A glutamate near the start of a helix was the most distinctive residue of this site on L-2,4-diaminobutyric acid acetyltransferase from Alphaproteobacteria. Further along, that helix offered a largely nonpolar surface, and nearby lay a loop rich in glycine and arginine. The binder was a helical miniprotein of 65 residues. All structures and binding effects described here were computed, and none was measured.

Target sequence: MSNETAEFAGADPVPDRSHTKSTLDVRIAPPVAEDAAEVNALIAACPPLDSNSLYANLIQCTHFAETCAVAWMGGKIAGWISGHRPPSDKDTFFLWQVAVRQDVRGRGLPRRMLAEIFARPAQSGVDRIQTSITRENEASWALFRNVSTWLGAPMREEIWFDREKHFGGRHASEFLVSIGPFSMTSIPT

Starting binder: MSERIRELHSRLIALERPPTIEQLREIAREVKSDKSPEHVQSVVDAVLDMVEDEEEFAEMWRRMK

The predicted pose of the binder on its target:
């Protein structure tokens, strides 16, 4: 009896290339308070993300749950997006952090979590994503350039929080990245 | 923009055909240095986190040219 999937046992095993496109079995949902400790631990394991207090994560998992997402794989959290709609700018979704557990990176989870968030009634009327990124975080710049492509919307950046003026020299400057305007009906699934 | 990321980009656009995701990973391993081997791969992961499959990656590559 042949076993075609066992054929990966060659001298230089290569992961199944189709694995990236269809095999990540996750359930994406708004968080609850009970998720916060695992979310906190995931963020701590994802440099260069800033650490959060557990209390901040608890607030995100309760007051802001409808604009955040957790991704579950096998009973454990594999991914997290935190964000909100700024009270003074109802057209914007501000993405605070995106964290993906190391073993599932590069498999499309951020795109799936964003698509889930934007499908919710709480995001009705949003036509712009904003986030803040330090110059040195090249992975985040690459991710958000591709968000711009995915949404078919222009991307702009400007310095937002200055190392000296706002952080007193203790943290690199943060650039405000804006992607939009886009249409919810134009977001590919 | 680090020199390694610019080198990765240059190698990708020099190809005559769209690379596979496996070939992208291999090229990324070749441009890494001992001092930051995970940095180039983290950028590759971020790119792949916004594509669904090989066909979407090939289309992204065509737009880079």

The starting binder hydrogen-bonded to the glutamate, Glu138, through Ser2 and His39. Its third helix ran toward the target's Arg105 to Gly108 loop, and its Glu56 formed a salt bridge with the target's Arg111. Each mutant was built on the current lead, the best design up to that point, and compared with it.

## Mutant 1: position 46

Changing alanine 46 to glycine greatly improved predicted binding. The alanine, in the binder's third helix, had packed against the target's Ala139 and Leu143, whereas glycine only grazed that surface. The binder shifted, and its Met1 reached the target's Arg135, Trp141 and Arg145. Glycine usually costs helix stability, but losing the methyl group may have let the proteins settle into a better fit. This mutant became the current lead.

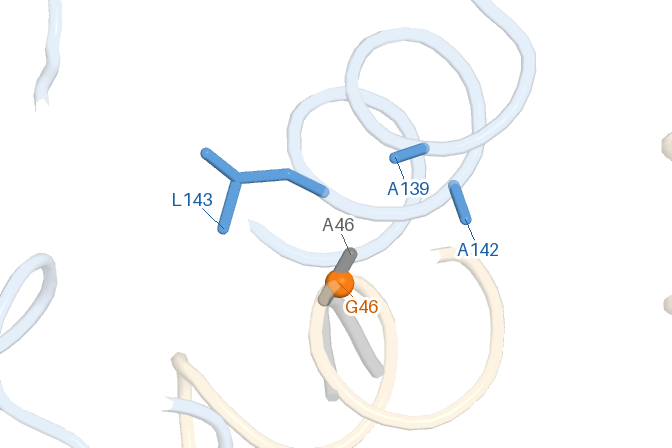
Binder alanine 46 to glycine, with the old side chain in gray, the new residue in orange and the target's Ala139, Ala142 and Leu143 in blue. The close-ups each come from a single predicted structure, whose polar contacts are dashed; the text goes by what most predictions agree on, which may be fewer bonds.

## Mutant 2: position 60

Changing methionine 60 to leucine was computed to be strongly unfavorable. From the binder's fourth helix, methionine had rested on the target's Asn146 and Thr149. Leucine kept both and added Trp150, so the contacts did not explain the loss. Methionine stayed.

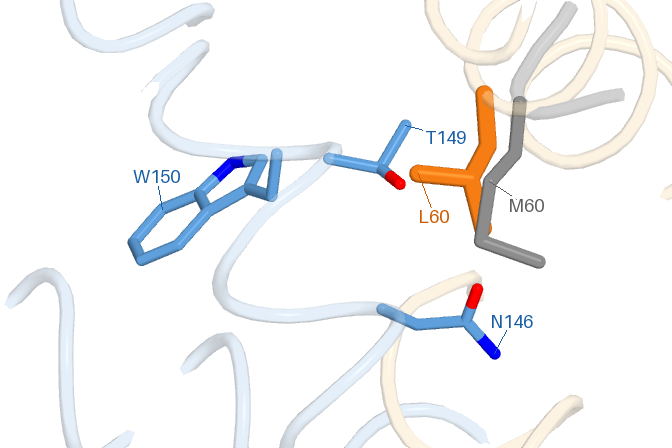
Binder methionine 60 to leucine, beside the target's Asn146, Thr149 and Trp150.

## Mutant 3: position 46

With glycine 46 changed to leucine, predicted binding was sharply reduced. Glycine had lain against the target helix around Ala139 and Leu143, but with leucine no reliable binding arrangement emerged. Since even alanine had fared worse than glycine, there was probably no room for a bulky side chain. Glycine was kept.

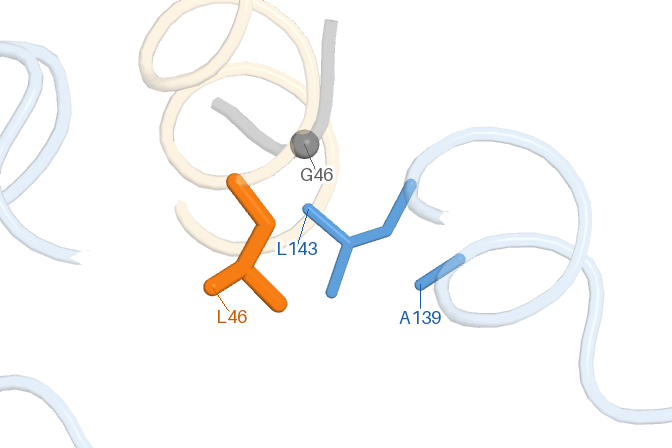
Binder glycine 46 to leucine, near the target's Ala139 and Leu143.

## Mutant 4: position 49

The change of aspartate 49 to serine proved highly unfavorable in the computation. At the end of the binder's third helix, aspartate had hydrogen-bonded to the backbone of the target's Gly106 and Arg107. Serine lost those bonds and packed on the target's Pro110 and Leu143. A carboxylate is a good acceptor for a loop's backbone NH groups, and the short, neutral serine was probably a poor substitute. The current lead stood.

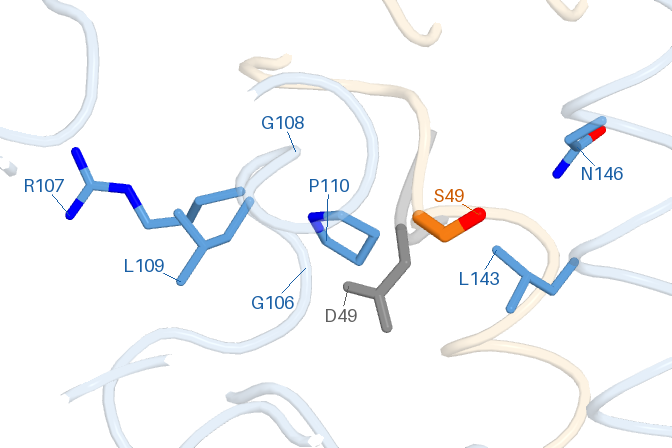
Binder aspartate 49 to serine, with the target's Gly106 to Pro110, Leu143 and Asn146.

## Mutant 5: position 50

Changing methionine 50 to serine greatly reduced predicted binding. From a binder loop, methionine had packed among the target's Arg111, Leu143, Asn146, Val147 and Trp150. The serine mutant could not be placed on the target with confidence. A small polar side chain presumably left this largely hydrophobic patch unfilled, and the change was dropped.

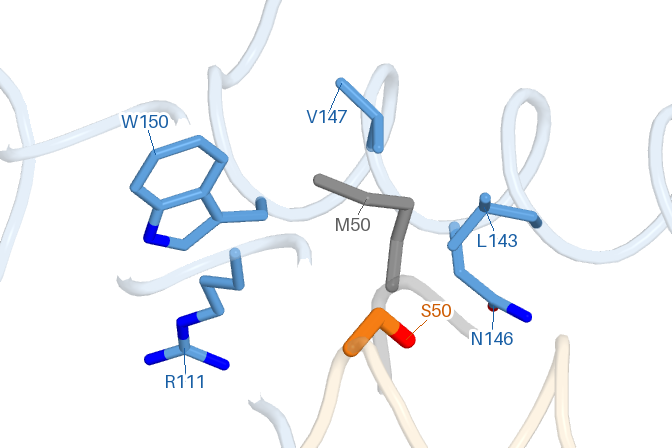
Binder methionine 50 to serine, among the target's Arg111, Leu143, Asn146, Val147 and Trp150.

## Mutant 6: position 49

Changing aspartate 49 to tyrosine was computed to be very unfavorable. Where aspartate had bonded to the target's Gly106 loop, tyrosine gave no dependable model of the complex. The ring lacked the charge and was probably too large for the space, so aspartate remained.

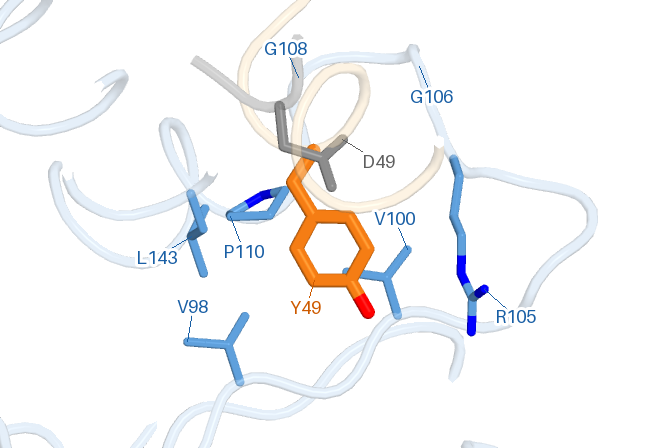
Binder aspartate 49 to tyrosine, near the target's Val100, Arg105, Gly106, Gly108 and Pro110.

## Mutant 7: position 60

When methionine 60 was changed to phenylalanine, predicted binding was reduced. Like leucine, the ring kept the target's Asn146 and Thr149 and added Trp150, although the penalty was smaller. Touching more of the target again brought no benefit, for reasons the contacts left unclear. The current lead kept methionine.

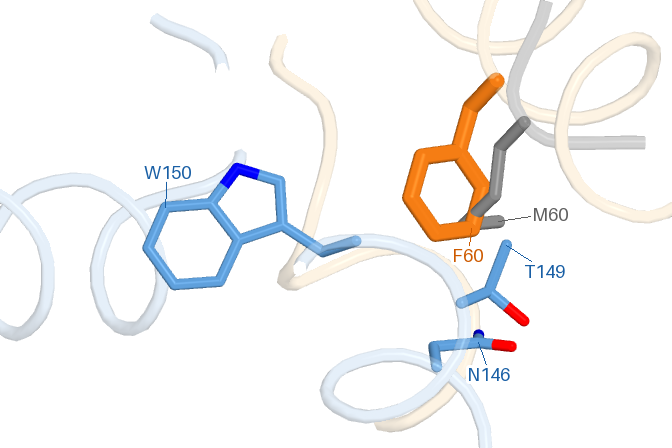
Binder methionine 60 to phenylalanine, beside the target's Asn146, Thr149 and Trp150.

## Mutant 8: position 49

Changing aspartate 49 to asparagine reduced predicted binding by a wide margin. Asparagine still hydrogen-bonded to the backbone of the target's Gly106 but lost the bond to Arg107. Farther away, the binder's Arg4 lost its salt bridge with the target's Glu138. Because asparagine nearly matches aspartate in size, this suggested that the loop needed the charged carboxylate itself. Aspartate was retained.

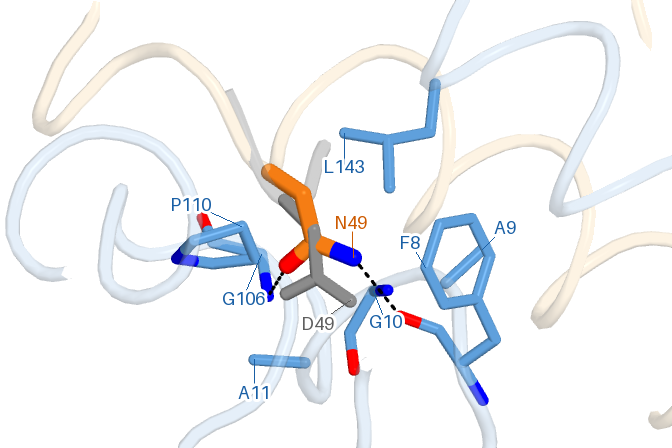
Binder aspartate 49 to asparagine, with the target's Gly106, Pro110 and Leu143.

## Mutant 9: positions 9 and 60

Changing histidine 9 to phenylalanine together with methionine 60 to leucine improved predicted binding. In the binder's first helix, histidine had packed only on the target's Arg145, while phenylalanine also covered Ala142 and Asn146. Leucine kept methionine's contacts with the target's Asn146 and Thr149, and the binder's Arg6 gained a salt bridge with the target's Glu157.

Leucine alone had been unfavorable in mutant 2, so the gain plausibly came from the nonpolar ring's broader packing. Phenylalanine was never tried alone, however, and the changes may have depended on each other. Both entered the current lead.

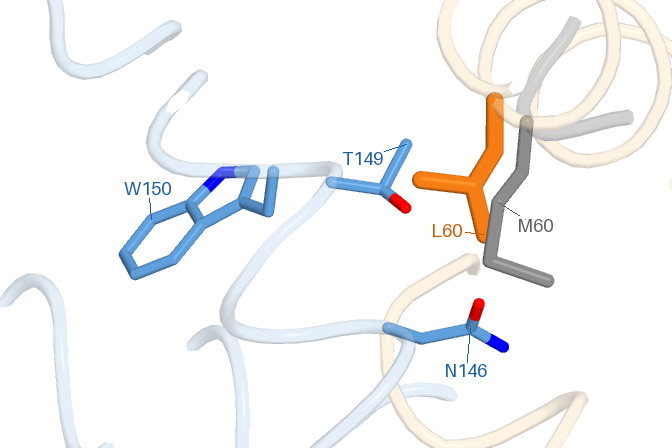
Binder methionine 60 to leucine, beside the target's Asn146, Thr149 and Trp150.

## Mutant 10: positions 52 and 64

Glutamate 52 to arginine, combined with methionine 64 to isoleucine, was computed to be strongly unfavorable. The glutamate, in a binder loop, had formed a salt bridge with the target's Arg111 and a hydrogen bond with its Thr23. Arginine lost both and put a positive charge beside Arg111. At the binder's C-terminal end, isoleucine lost methionine's faint contact with the target's Asn146 and Thr149. Repulsion was a plausible cause, but the changes were not separated, and neither was kept.

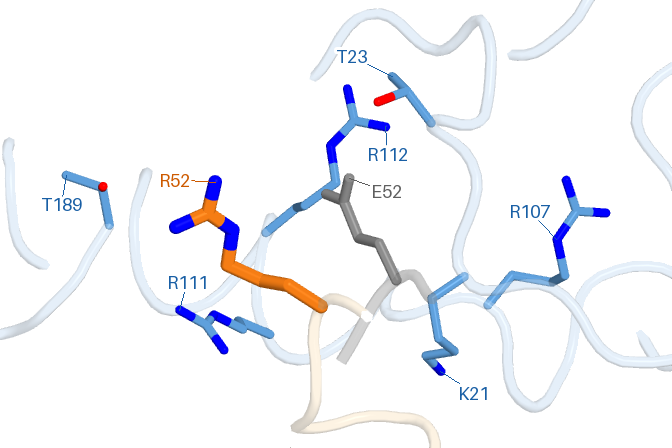
Binder glutamate 52 to arginine, near the target's Lys21, Thr23, Arg111 and Arg112.

## Mutant 11: positions 46 and 60

With glycine 46 changed to leucine and leucine 60 to arginine, predicted binding was greatly reduced. The old residues had both faced the target helix running from Ala139 to Thr149, but the mutant had no trustworthy placement. Leucine 46 alone had done the same in mutant 3, so little could be learned about arginine 60. Both changes were discarded.

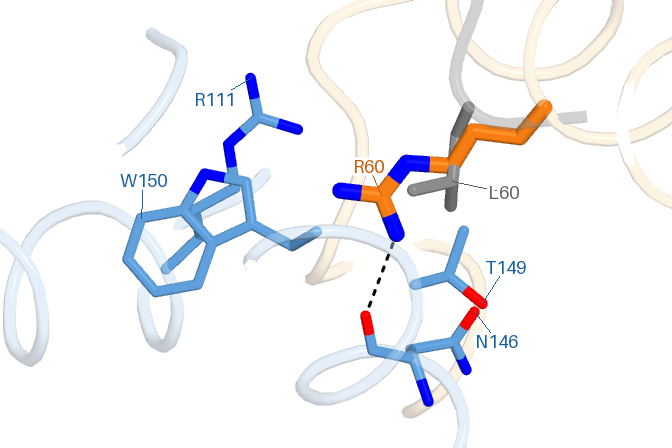
Binder leucine 60 to arginine, near the target's Arg111, Asn146, Thr149 and Trp150.

## Mutant 12: positions 54 and 60

Changing glutamate 54 to aspartate and leucine 60 to methionine was very unfavorable in the computation. Neither acid at position 54, in the binder's fourth helix, made lasting contact with the target. Methionine only brushed the target's Asn146 and Thr149, where leucine had packed, and the binder's Met1 and Arg6 lost their bonds to the target's Glu157. Leucine may have suited the binder better once Phe9 was present, but aspartate, a poorer helix former than glutamate, could also have contributed. The current lead stood.

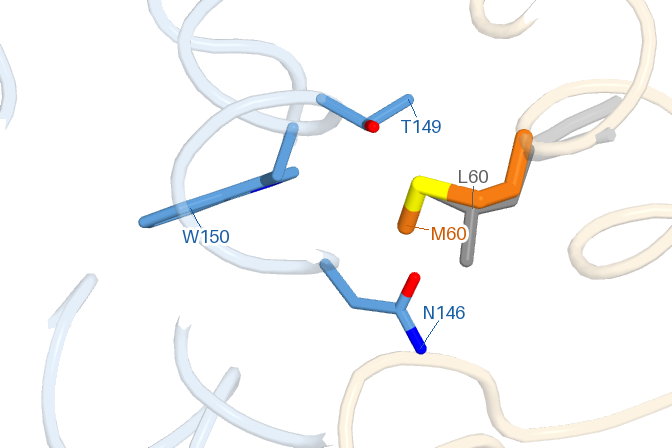
Binder leucine 60 to methionine, beside the target's Asn146, Thr149 and Trp150.

## Mutant 13: position 9

Changing phenylalanine 9 to tyrosine reduced predicted binding. Tyrosine kept the packing on the target's Ala142, Arg145 and Asn146, and added hydrogen bonds to Asn146 and the Ala142 backbone. Meanwhile, the binder's Asp49 lost a bond to the backbone of the target's Gly108. The new bonds may not have repaid the cost of taking a hydroxyl out of water. Phenylalanine stayed.

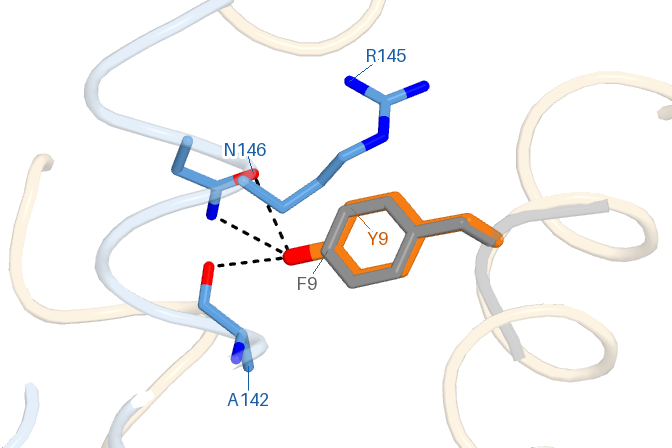
Binder phenylalanine 9 to tyrosine, against the target's Ala142, Arg145 and Asn146.

## Mutant 14: position 32

The change of lysine 32 to leucine was computed to be favorable. Lysine, in the binder's second helix, had formed a salt bridge with the target's Glu138, which leucine scarcely reached. However, the binder's Arg4 gained packing on Glu138, and its Met1 on the target's Arg145 and Met155. The salt bridge was apparently dispensable, perhaps because Glu138 had other partners. This mutant became the current lead.

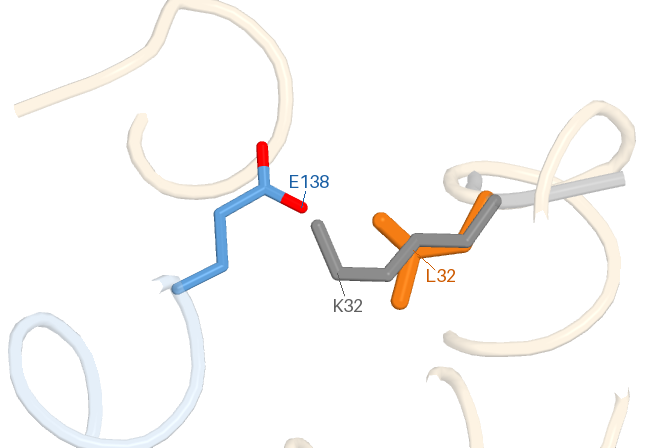
Binder lysine 32 to leucine, near the target's Glu138.

## Mutant 15: position 38

After glutamate 38 was changed to phenylalanine, predicted binding was essentially unchanged. The glutamate, in the binder's third helix, had no persistent target contact, and the ring only skimmed the target's Gln102. It probably buried too little surface to matter and was not adopted.

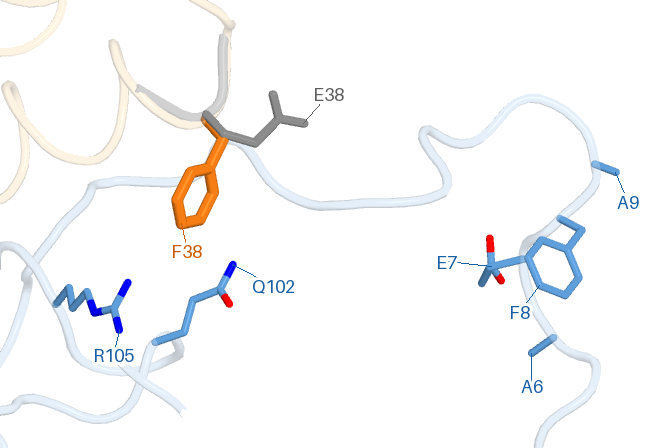
Binder glutamate 38 to phenylalanine, near the target's Phe8, Gln102 and Arg105.

## Mutant 16: position 54

Changing glutamate 54 to leucine was computed to be roughly neutral. Neither side chain held a contact with the target, consistent with a position outside the interface. The current lead kept glutamate.

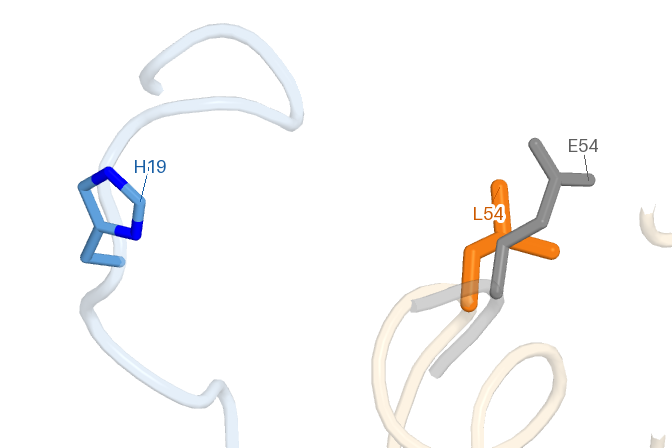
Binder glutamate 54 to leucine, with the target's His19.

## The final design

Mutant 14 was the best overall, carrying histidine 9 to phenylalanine, lysine 32 to leucine, alanine 46 to glycine and methionine 60 to leucine. Its interface was modelled with confidence, and predicted binding was greatly improved over the start.

Final binder: MSERIRELFSRLIALERPPTIEQLREIAREVLSDKSPEHVQSVVDGVLDMVEDEEEFAELWRRMK

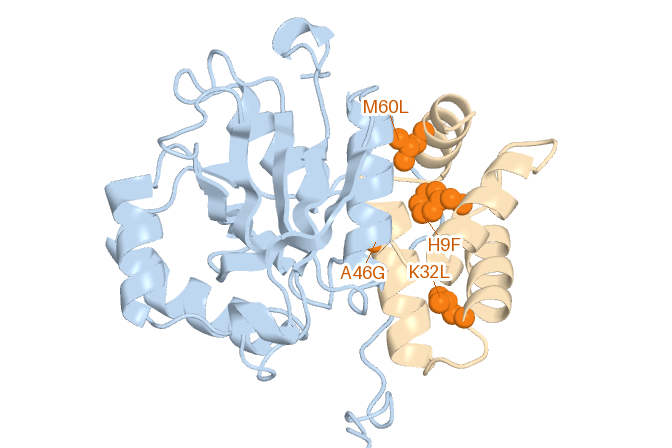
The final complex, with the target in pale blue, the binder in pale orange and the side chains that differ from the start as orange spheres.

## What the target wanted

The predictions favored a close approach to the target helix running from Glu138 to Trp150. On the binder, that meant glycine at 46, the long hydrophobic methionine at 50 and phenylalanine rather than tyrosine at 9. Leucine at 60 was favored only in designs carrying Phe9.

At the target's Gly106 loop, the predictions favored aspartate at binder position 49 over every replacement tried. The binder's Glu52 and Glu56 paired with the target's Arg111, while Ser2, Arg4 and His39 engaged the target's Glu138, leaving position 32 better served by leucine than lysine. Binder positions 38 and 54 accepted hydrophobic residues without predicted gain.

The features to avoid, by these predictions, were bulk at 46, loss of the carboxylate at 49, a small polar residue at 50 and, less certainly, a positive charge at 52 facing the target's Arg111.